# Nanobody replacements against a four-helix bundle protein

The target is a bacterial four-helix bundle protein. Its site is a mostly helical surface where leucines and methionines lie among charged side chains.

Target sequence: MKQENVILEKSFAFSVSIVKLHKLLRAERVEREICSQLLKSGTSIGANVEEAIGGSSRKDFIHKLEIAYREARETKYWLRLIHTTEDSMRPMLQETLERCDQLIKILTAILNTSKSSSVST

Starting nanobody: QVQLQESGGGLVQAGGSLRLSCAASEHPIVTYAYGWFRQAPGKEREFVAAIKYVGGKTYYADSVKGRFTISRDNAKRTQYLQMSSLKPEDTAVYYCAARDDPSRPITSDRLGYWGQGTQVTVSS

A model of the two together, with the target as the first chain:
Amino acid sequence: MKQENVILEKSFAFSVSIVKLHKLLRAERVEREICSQLLKSGTSIGANVEEAIGGSSRKDFIHKLEIAYREARETKYWLRLIHTTEDSMRPMLQETLERCDQLIKILTAILNTSKSSSVST
Amino acid sequence: QVQLQESGGGLVQAGGSLRLSCAASEHPIVTYAYGWFRQAPGKEREFVAAIKYVGGKTYYADSVKGRFTISRDNAKRTQYLQMSSLKPEDTAVYYCAARDDPSRPITSDRLGYWGQGTQVTVSS
């Protein structure tokens, strides 16, 4: 690992930011379905991290973190799409992308340690 | 976490000018608008000016229209208040703010993040 407190804190803070970003995107009339997909995937990262840490076995921990990792990769896709198509919010979306990448890196490191083997990204 | 810091306050003669700056080393990821409020001794805090992050639309209290100009630099996470033709009644502590919720009026003082305040004193 990576520290369990670190991924818990960062993924929750990221979820809060995604909720607030969703409100702003909707207010600026970004396509509704894109905003919905971002909200769903972005908040699912932290939800799966919580489940992983609350679980009872190493297998369950790894499984839930793998789900969180896939949600983080999907979230990155939606953020890149919006960043590319919405010039007016570019610095804010760039900062959100950087935090999403941070989560991906932390999750990758935790998964590598937990599996006792390298995991390609 | 988020800390806003004002600078540029001070003592100035009536008719003079000051430029206030407000920056954050880290701000919330989401910023809807930047703003300035002020509070004179014995008075309630009042709205001065605001500027939206997206589009840059500006809003001013009637008491400062034509004399104060708000601007922002989104990349630097910085906002500015250019104050001209200052009057003694402009004397107050000036607070910068950043807000992350578009559902409230832009003039609302029930906002997210605030600076510590900077004193502006206008002598006659």
């Amino acid at each position: 690992m990576k520290q369990e407190n670190v991924i818990l804190e960062k993924s929750f803070a990221f979820s809060v930011s995604i909720v607030k970003l969703h409100k702003l995107l909707r207010a600026e009339r970004v396509e509704r379905e894109i905003c919905s997909q971002l909200l769903k995937s972005g908040t699912s990262i932290g939800a799966n991290v919580e489940e992983a840490i609350g679980g009872s076995s190493r297998k369950d921990f790894i499984h839930k973190l793998e789900i969180a990792y896939r949600e983080a990769r999907e979230t990155k896709y939606w953020l890149r799409l919006i960043h590319t198509t919405e010039d007016s919010m570019r610095p804010m979306l760039q900062e959100t992308l950087e935090r999403c990448d941070q989560l991906i890196k932390i999750l990758t490191a935790i998964l590598n340690t937990s599996k006792s083997s390298s995991v390609s990204t | 976490q988020v800390q806003l810091q004002e600078s540029g306050g001070g003592l100035v003669q009536a008719g003079g000018s000051l430029r206030l700056s407000c920056a954050a080393s880290e701000h919330p990821i989401v910023t809807y608008a930047y703003g300035w409020f002020r509070q004179a001794p014995g008075k309630e805090r009042e709205f001065v000016a605001a500027i939206k992050y997206v589009g840059g639309k500006t809003y001013y209290a009637d008491s400062v229209k034509g004399r104060f100009t708000i601007s922002r630099d989104n990349a630097k996470r910085t906002q500015y208040l250019q104050m001209s033709s200052l009057k003694p009644e402009d004397t107050a502590v000036y607070y910068c703010a950043a807000r992350d919720d578009p559902s409230r009026p832009i003039t609302s003082d029930r906002l997210g993040y605030w600076g510590q305040g900077t004193q502006v004193t206008v002598s006659s």

All structures and outcomes here come from computation, not experiment. Residues are numbered sequentially along each chain, not by an antibody scheme. Every replacement is in the binder, and each candidate is built on and compared with the running best, initially the starting nanobody.

## I29->N

Up, down, or flat: binding after I29->N?

Prediction: Down. Binder I29, in the CDR1 loop, rests against target R99; with asparagine, no reliable bound arrangement emerges. A polar amide probably suits arginine's hydrocarbon stem less well.

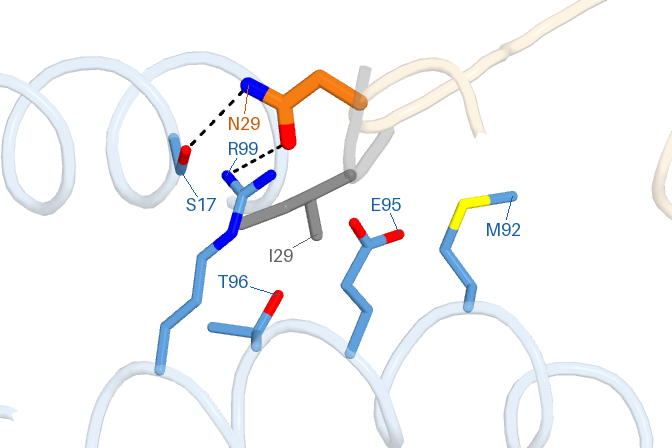
I29->N, old side chain gray and new orange, with target residues including E95 and R99 in blue. In every panel, a dashed line is a polar contact in that particular model; the text goes by what most predictions agree on, which may be fewer bonds.

## I29->R/Y32->I

Is it true that I29->R/Y32->I would leave binding unaffected?

Prediction: No, binding would drop. The model cannot place the binder confidently. The new arginine may repel target R99, but CDR1 also loses Y32, which grazes target L24.

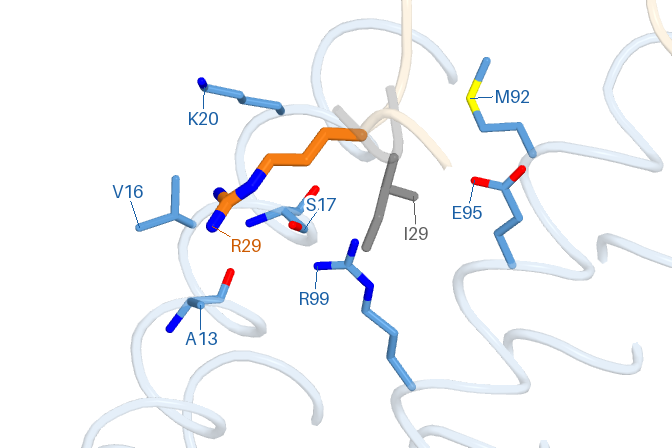
I29->R, overlaid on the earlier pose, near target S17, K20 and R99.

## P102->D

Up, down, or flat: how does P102->D affect binding?

Prediction: Flat. In CDR3, proline lies against target K23 and A27, whereas aspartate finds no lasting partner, despite the nearby lysine. Those contacts seem dispensable, though the running best keeps proline.

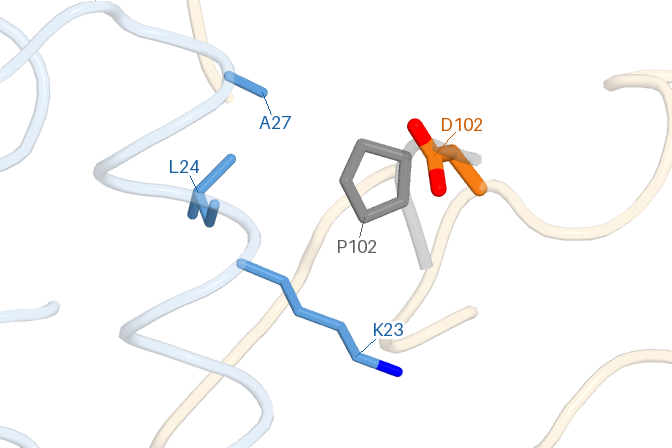
P102->D beside target K23, L24 and A27.

## I29->N/P102->E

Is I29->N/P102->E an upgrade?

Prediction: No, a downgrade. The residues meeting target R99, K23 and A27 change, and the docking becomes uncertain. I29->N hurts alone, so it could account for this.

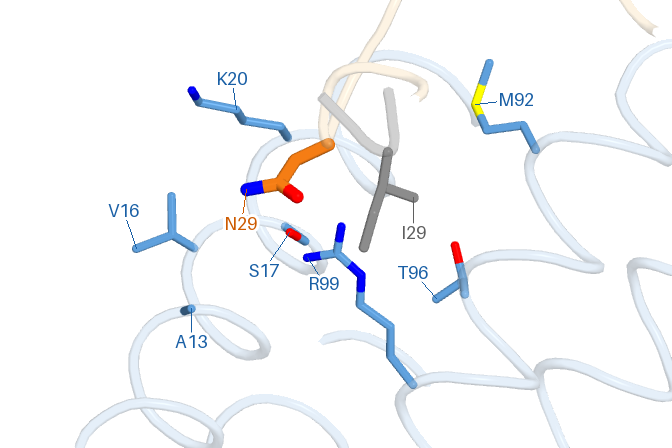
I29->N, superimposed on the earlier pose, near target M92, T96 and R99.

## I29->R/D100->Y

Binding after I29->R/D100->Y: up, down, or flat?

Prediction: Down. No dependable pose remains. Neutral tyrosine cannot keep the salt bridge from CDR3's D100 to target K20, and arginine brings like charge toward target R99. Either could be responsible.

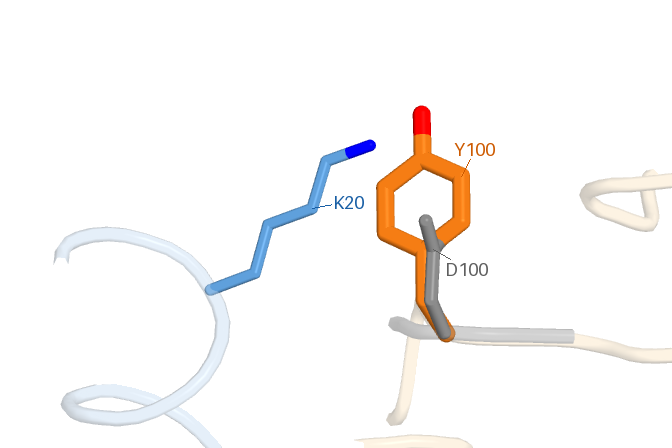
D100->Y, overlaid on the earlier pose, with target K20.

## I29->P/V30->F

Would I29->P/V30->F leave binding unaffected?

Prediction: No, binding would drop. CDR1's V30 nestles among target K20, L21, L24 and M92, but the candidate has no clear placement. Phenylalanine may be too bulky there, or proline may distort the loop beside target R99.

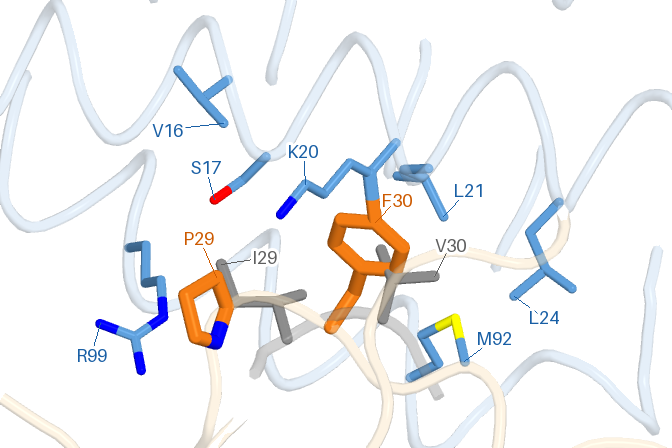
I29->P/V30->F with target K20, L21, L24, M92 and R99.

## P28->L/R104->I

Does P28->L/R104->I send binding up, down, or leave it flat?

Prediction: Up. Neither position, in CDR1 and CDR3 respectively, steadily touches the target before or after, so their contacts don't explain the gain. Binder Y113 acquires a hydrogen bond to target K20, perhaps through a shift in the loops. Both replacements join the running best.

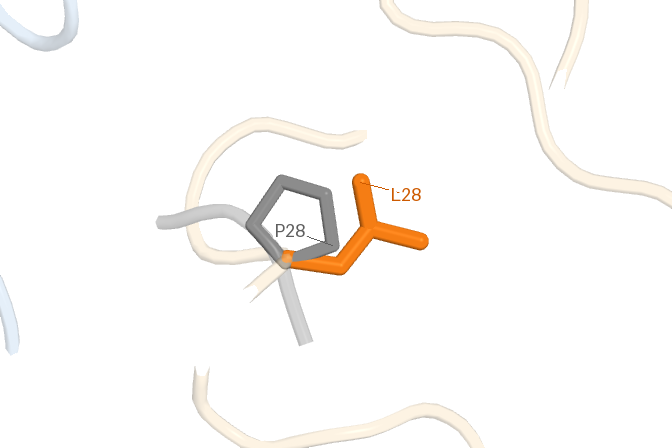
P28->L, with no target residue close enough to draw.

## I29->T

Is I29->T an upgrade?

Prediction: No, a large downgrade. The binder's position becomes uncertain. Threonine branches like isoleucine but is shorter and polar, so it probably covers target R99 poorly.

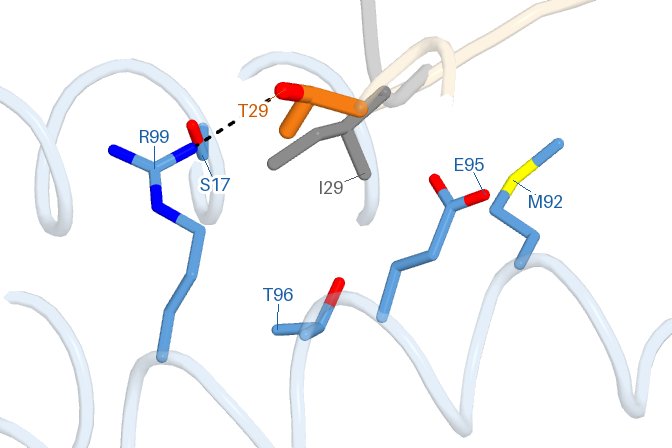
I29->T near target E95, T96 and R99.

## Y32->S/V54->A

Up, down, or flat: binding after Y32->S/V54->A?

Prediction: Far down. In the running best, binder Y32 leans on target L24, and CDR2's V54 meets target E28 and M89. Shrinking both leaves no convincing complex, and this candidate alone cannot separate their effects.

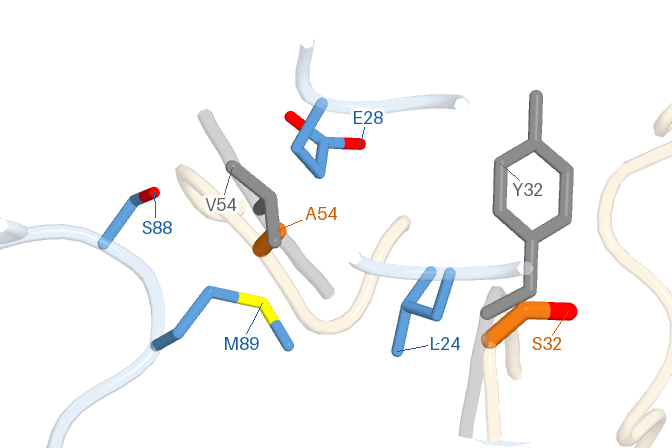
Y32->S/V54->A with target L24, E28, S88 and M89.

## V54->A

Is it true that V54->A alone would leave binding unaffected?

Prediction: No, binding would rise. Alanine still touches target E28 and trades target M89 for S88, while binder Y53 picks up M89. The smaller side chain may give that tyrosine room to settle. V54->A is carried forward, and Y32->S becomes the likely cause of the previous drop.

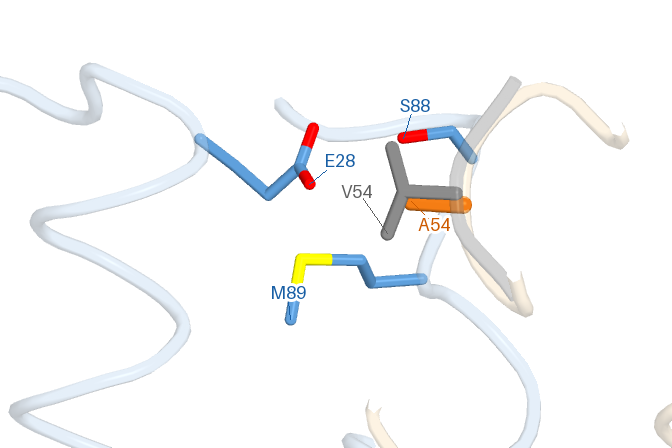
V54->A beside target E28, S88 and M89.

## I29->T

Up, down, or flat: how does I29->T affect binding with binder A54 in place?

Prediction: Sharply down. The pose is again unreliable. The improvement in CDR2 apparently cannot make up for losing isoleucine against target R99.

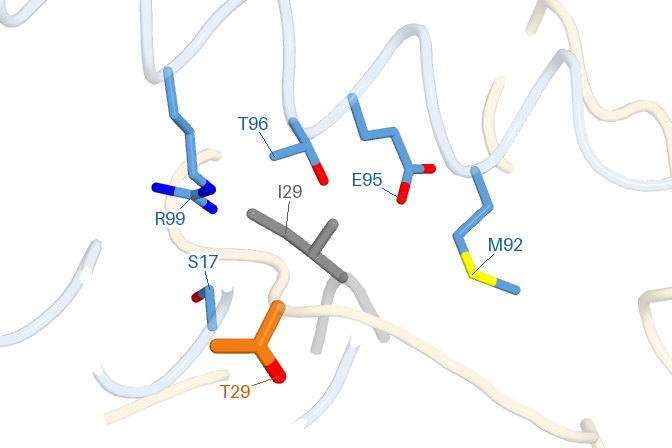
I29->T near target S17, M92 and R99.

## E26->H/T31->I

Is E26->H/T31->I an upgrade?

Prediction: Yes, an upgrade. In CDR1, position 26 keeps its backbone hydrogen bond to target R99, and position 31 still only brushes target L24 and M92. Binder V30 loses contact with target S17, so the contacts offer no explanation. Removing negative charge near target E95, or adding hydrophobic surface, might help. Both replacements are kept.

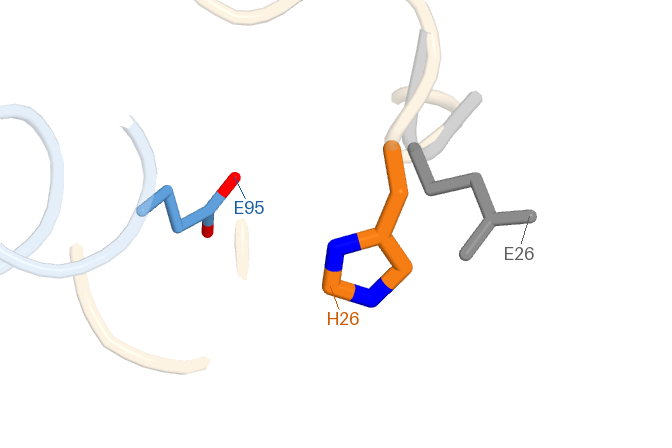
E26->H with target E95.

## I31->A/Y32->V

Binding after I31->A/Y32->V: up, down, or flat?

Prediction: Far down. The model finds no trustworthy fit. Both CDR1 side chains shrink, plausibly uncovering the hydrophobic patch around target L24 and M92.

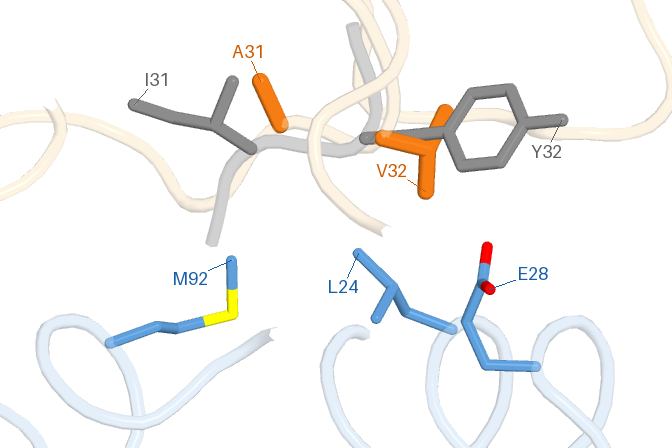
I31->A/Y32->V, overlaid on the earlier pose, with target L24, E28 and M92.

## Y53->H/P102->L

Would Y53->H/P102->L leave binding unaffected?

Prediction: No, binding would drop steeply. CDR2's Y53 lies against target M89 and M92 and hydrogen-bonds to the latter's backbone; the candidate has no settled pose. Smaller histidine may be unable to do both jobs, though leucine could also fit badly beside target K23 and A27.

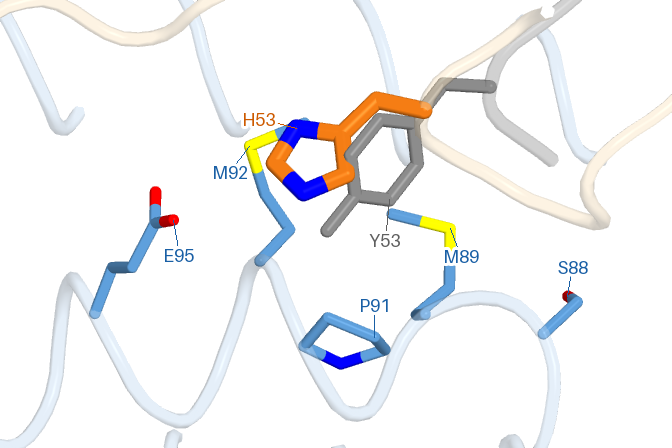
Y53->H near target M89, P91 and M92.

## I29->T

With binder H26 and I31 present, is binding after I29->T up, down, or flat?

Prediction: Far down. Confidence in the pose is lost again. Even the altered CDR1 seems to need isoleucine's nonpolar surface against target R99.

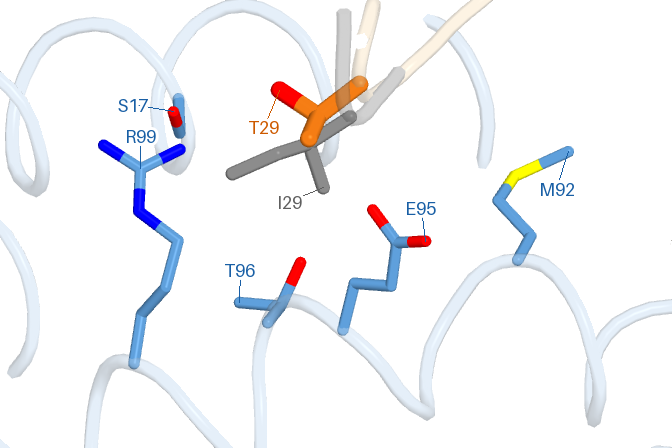
I29->T beside target M92, E95 and R99.

## I31->L/Y32->V

Is I31->L/Y32->V an upgrade?

Prediction: No, a major downgrade. Leucine preserves hydrophobic bulk at binder position 31, yet the docking is unresolved. Suspicion therefore falls on valine, which may not reach target L24 as tyrosine does.

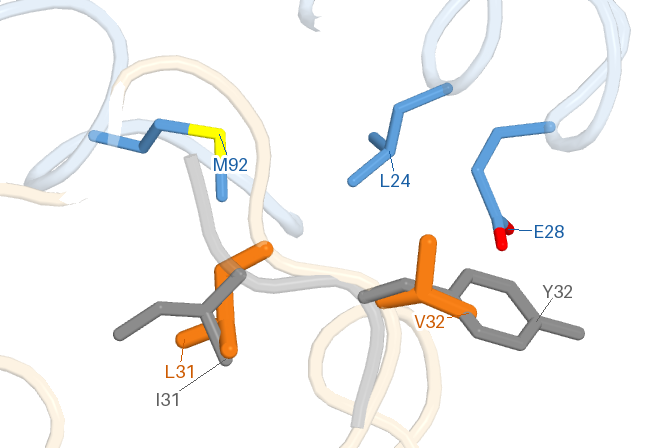
I31->L/Y32->V, superimposed on the earlier pose, with target L24, E28 and M92.

## Y32->I/Y53->I

Up, down, or flat: binding after Y32->I/Y53->I?

Prediction: Sharply down. No credible complex appears. Isoleucine lacks the flat rings that meet target L24, M89 and M92, along with tyrosine's hydroxyl, suggesting that hydrophobicity alone is insufficient at one or both positions.

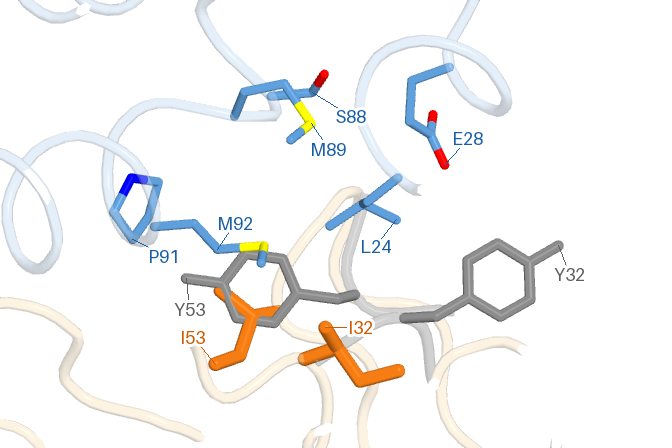
Y32->I/Y53->I with target L24, E28, M89 and M92.

## I29->V/I31->M

Is it true that I29->V/I31->M would leave binding unaffected?

Prediction: No, binding would drop greatly. Although both replacements stay hydrophobic, the binder cannot be placed reliably. Valine may be too short for target R99, or flexible methionine may sit poorly near target L24 and M92.

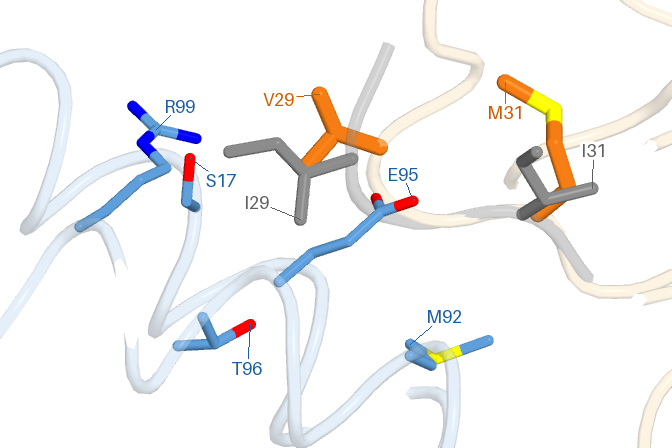
I29->V/I31->M near target M92, T96 and R99.

## The resulting design

The overall best carries E26->H/P28->L/T31->I/V54->A/R104->I. It is predicted to bind far better than the start, with moderate confidence in its interface.

Final sequence: QVQLQESGGGLVQAGGSLRLSCAASHHLIVIYAYGWFRQAPGKEREFVAAIKYAGGKTYYADSVKGRFTISRDNAKRTQYLQMSSLKPEDTAVYYCAARDDPSIPITSDRLGYWGQGTQVTVSS

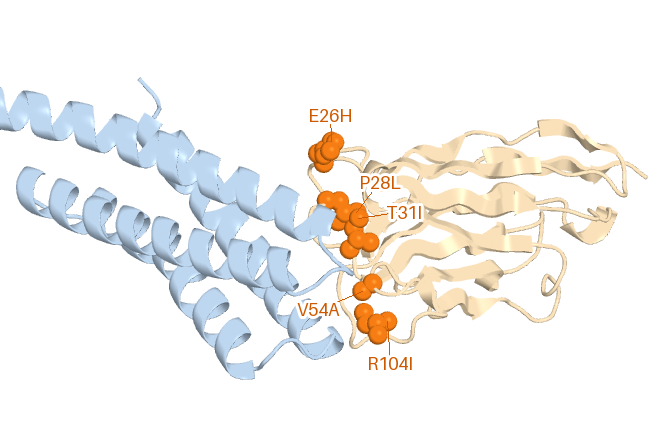
The whole final complex, target pale blue and binder pale orange, with side chains that differ from the start as orange spheres.

## What does this target want from a binder?

The predictions favor a nonpolar and aromatic core: binder I29 against target R99, V30 against target K20 and L21, Y32 on target L24, and Y53 on target M89 and M92. At binder position 54, alanine is preferred to valine. The other retained replacements help as pairs, with individual credit unknown.

Polar links complete the modelled interface. Binder D100, K52 and R77 form salt bridges with target K20, E28 and E95 respectively. Binder Y113 hydrogen-bonds to target K20, and binder H26 has a backbone hydrogen bond with target R99. Binder position 102 tolerates aspartate.

The clearest things to avoid are asparagine and threonine at binder position 29. Every candidate that replaces binder V30, Y32, Y53 or D100 is also predicted to bind worse, though each carries a second replacement, so the case for keeping those residues is less direct.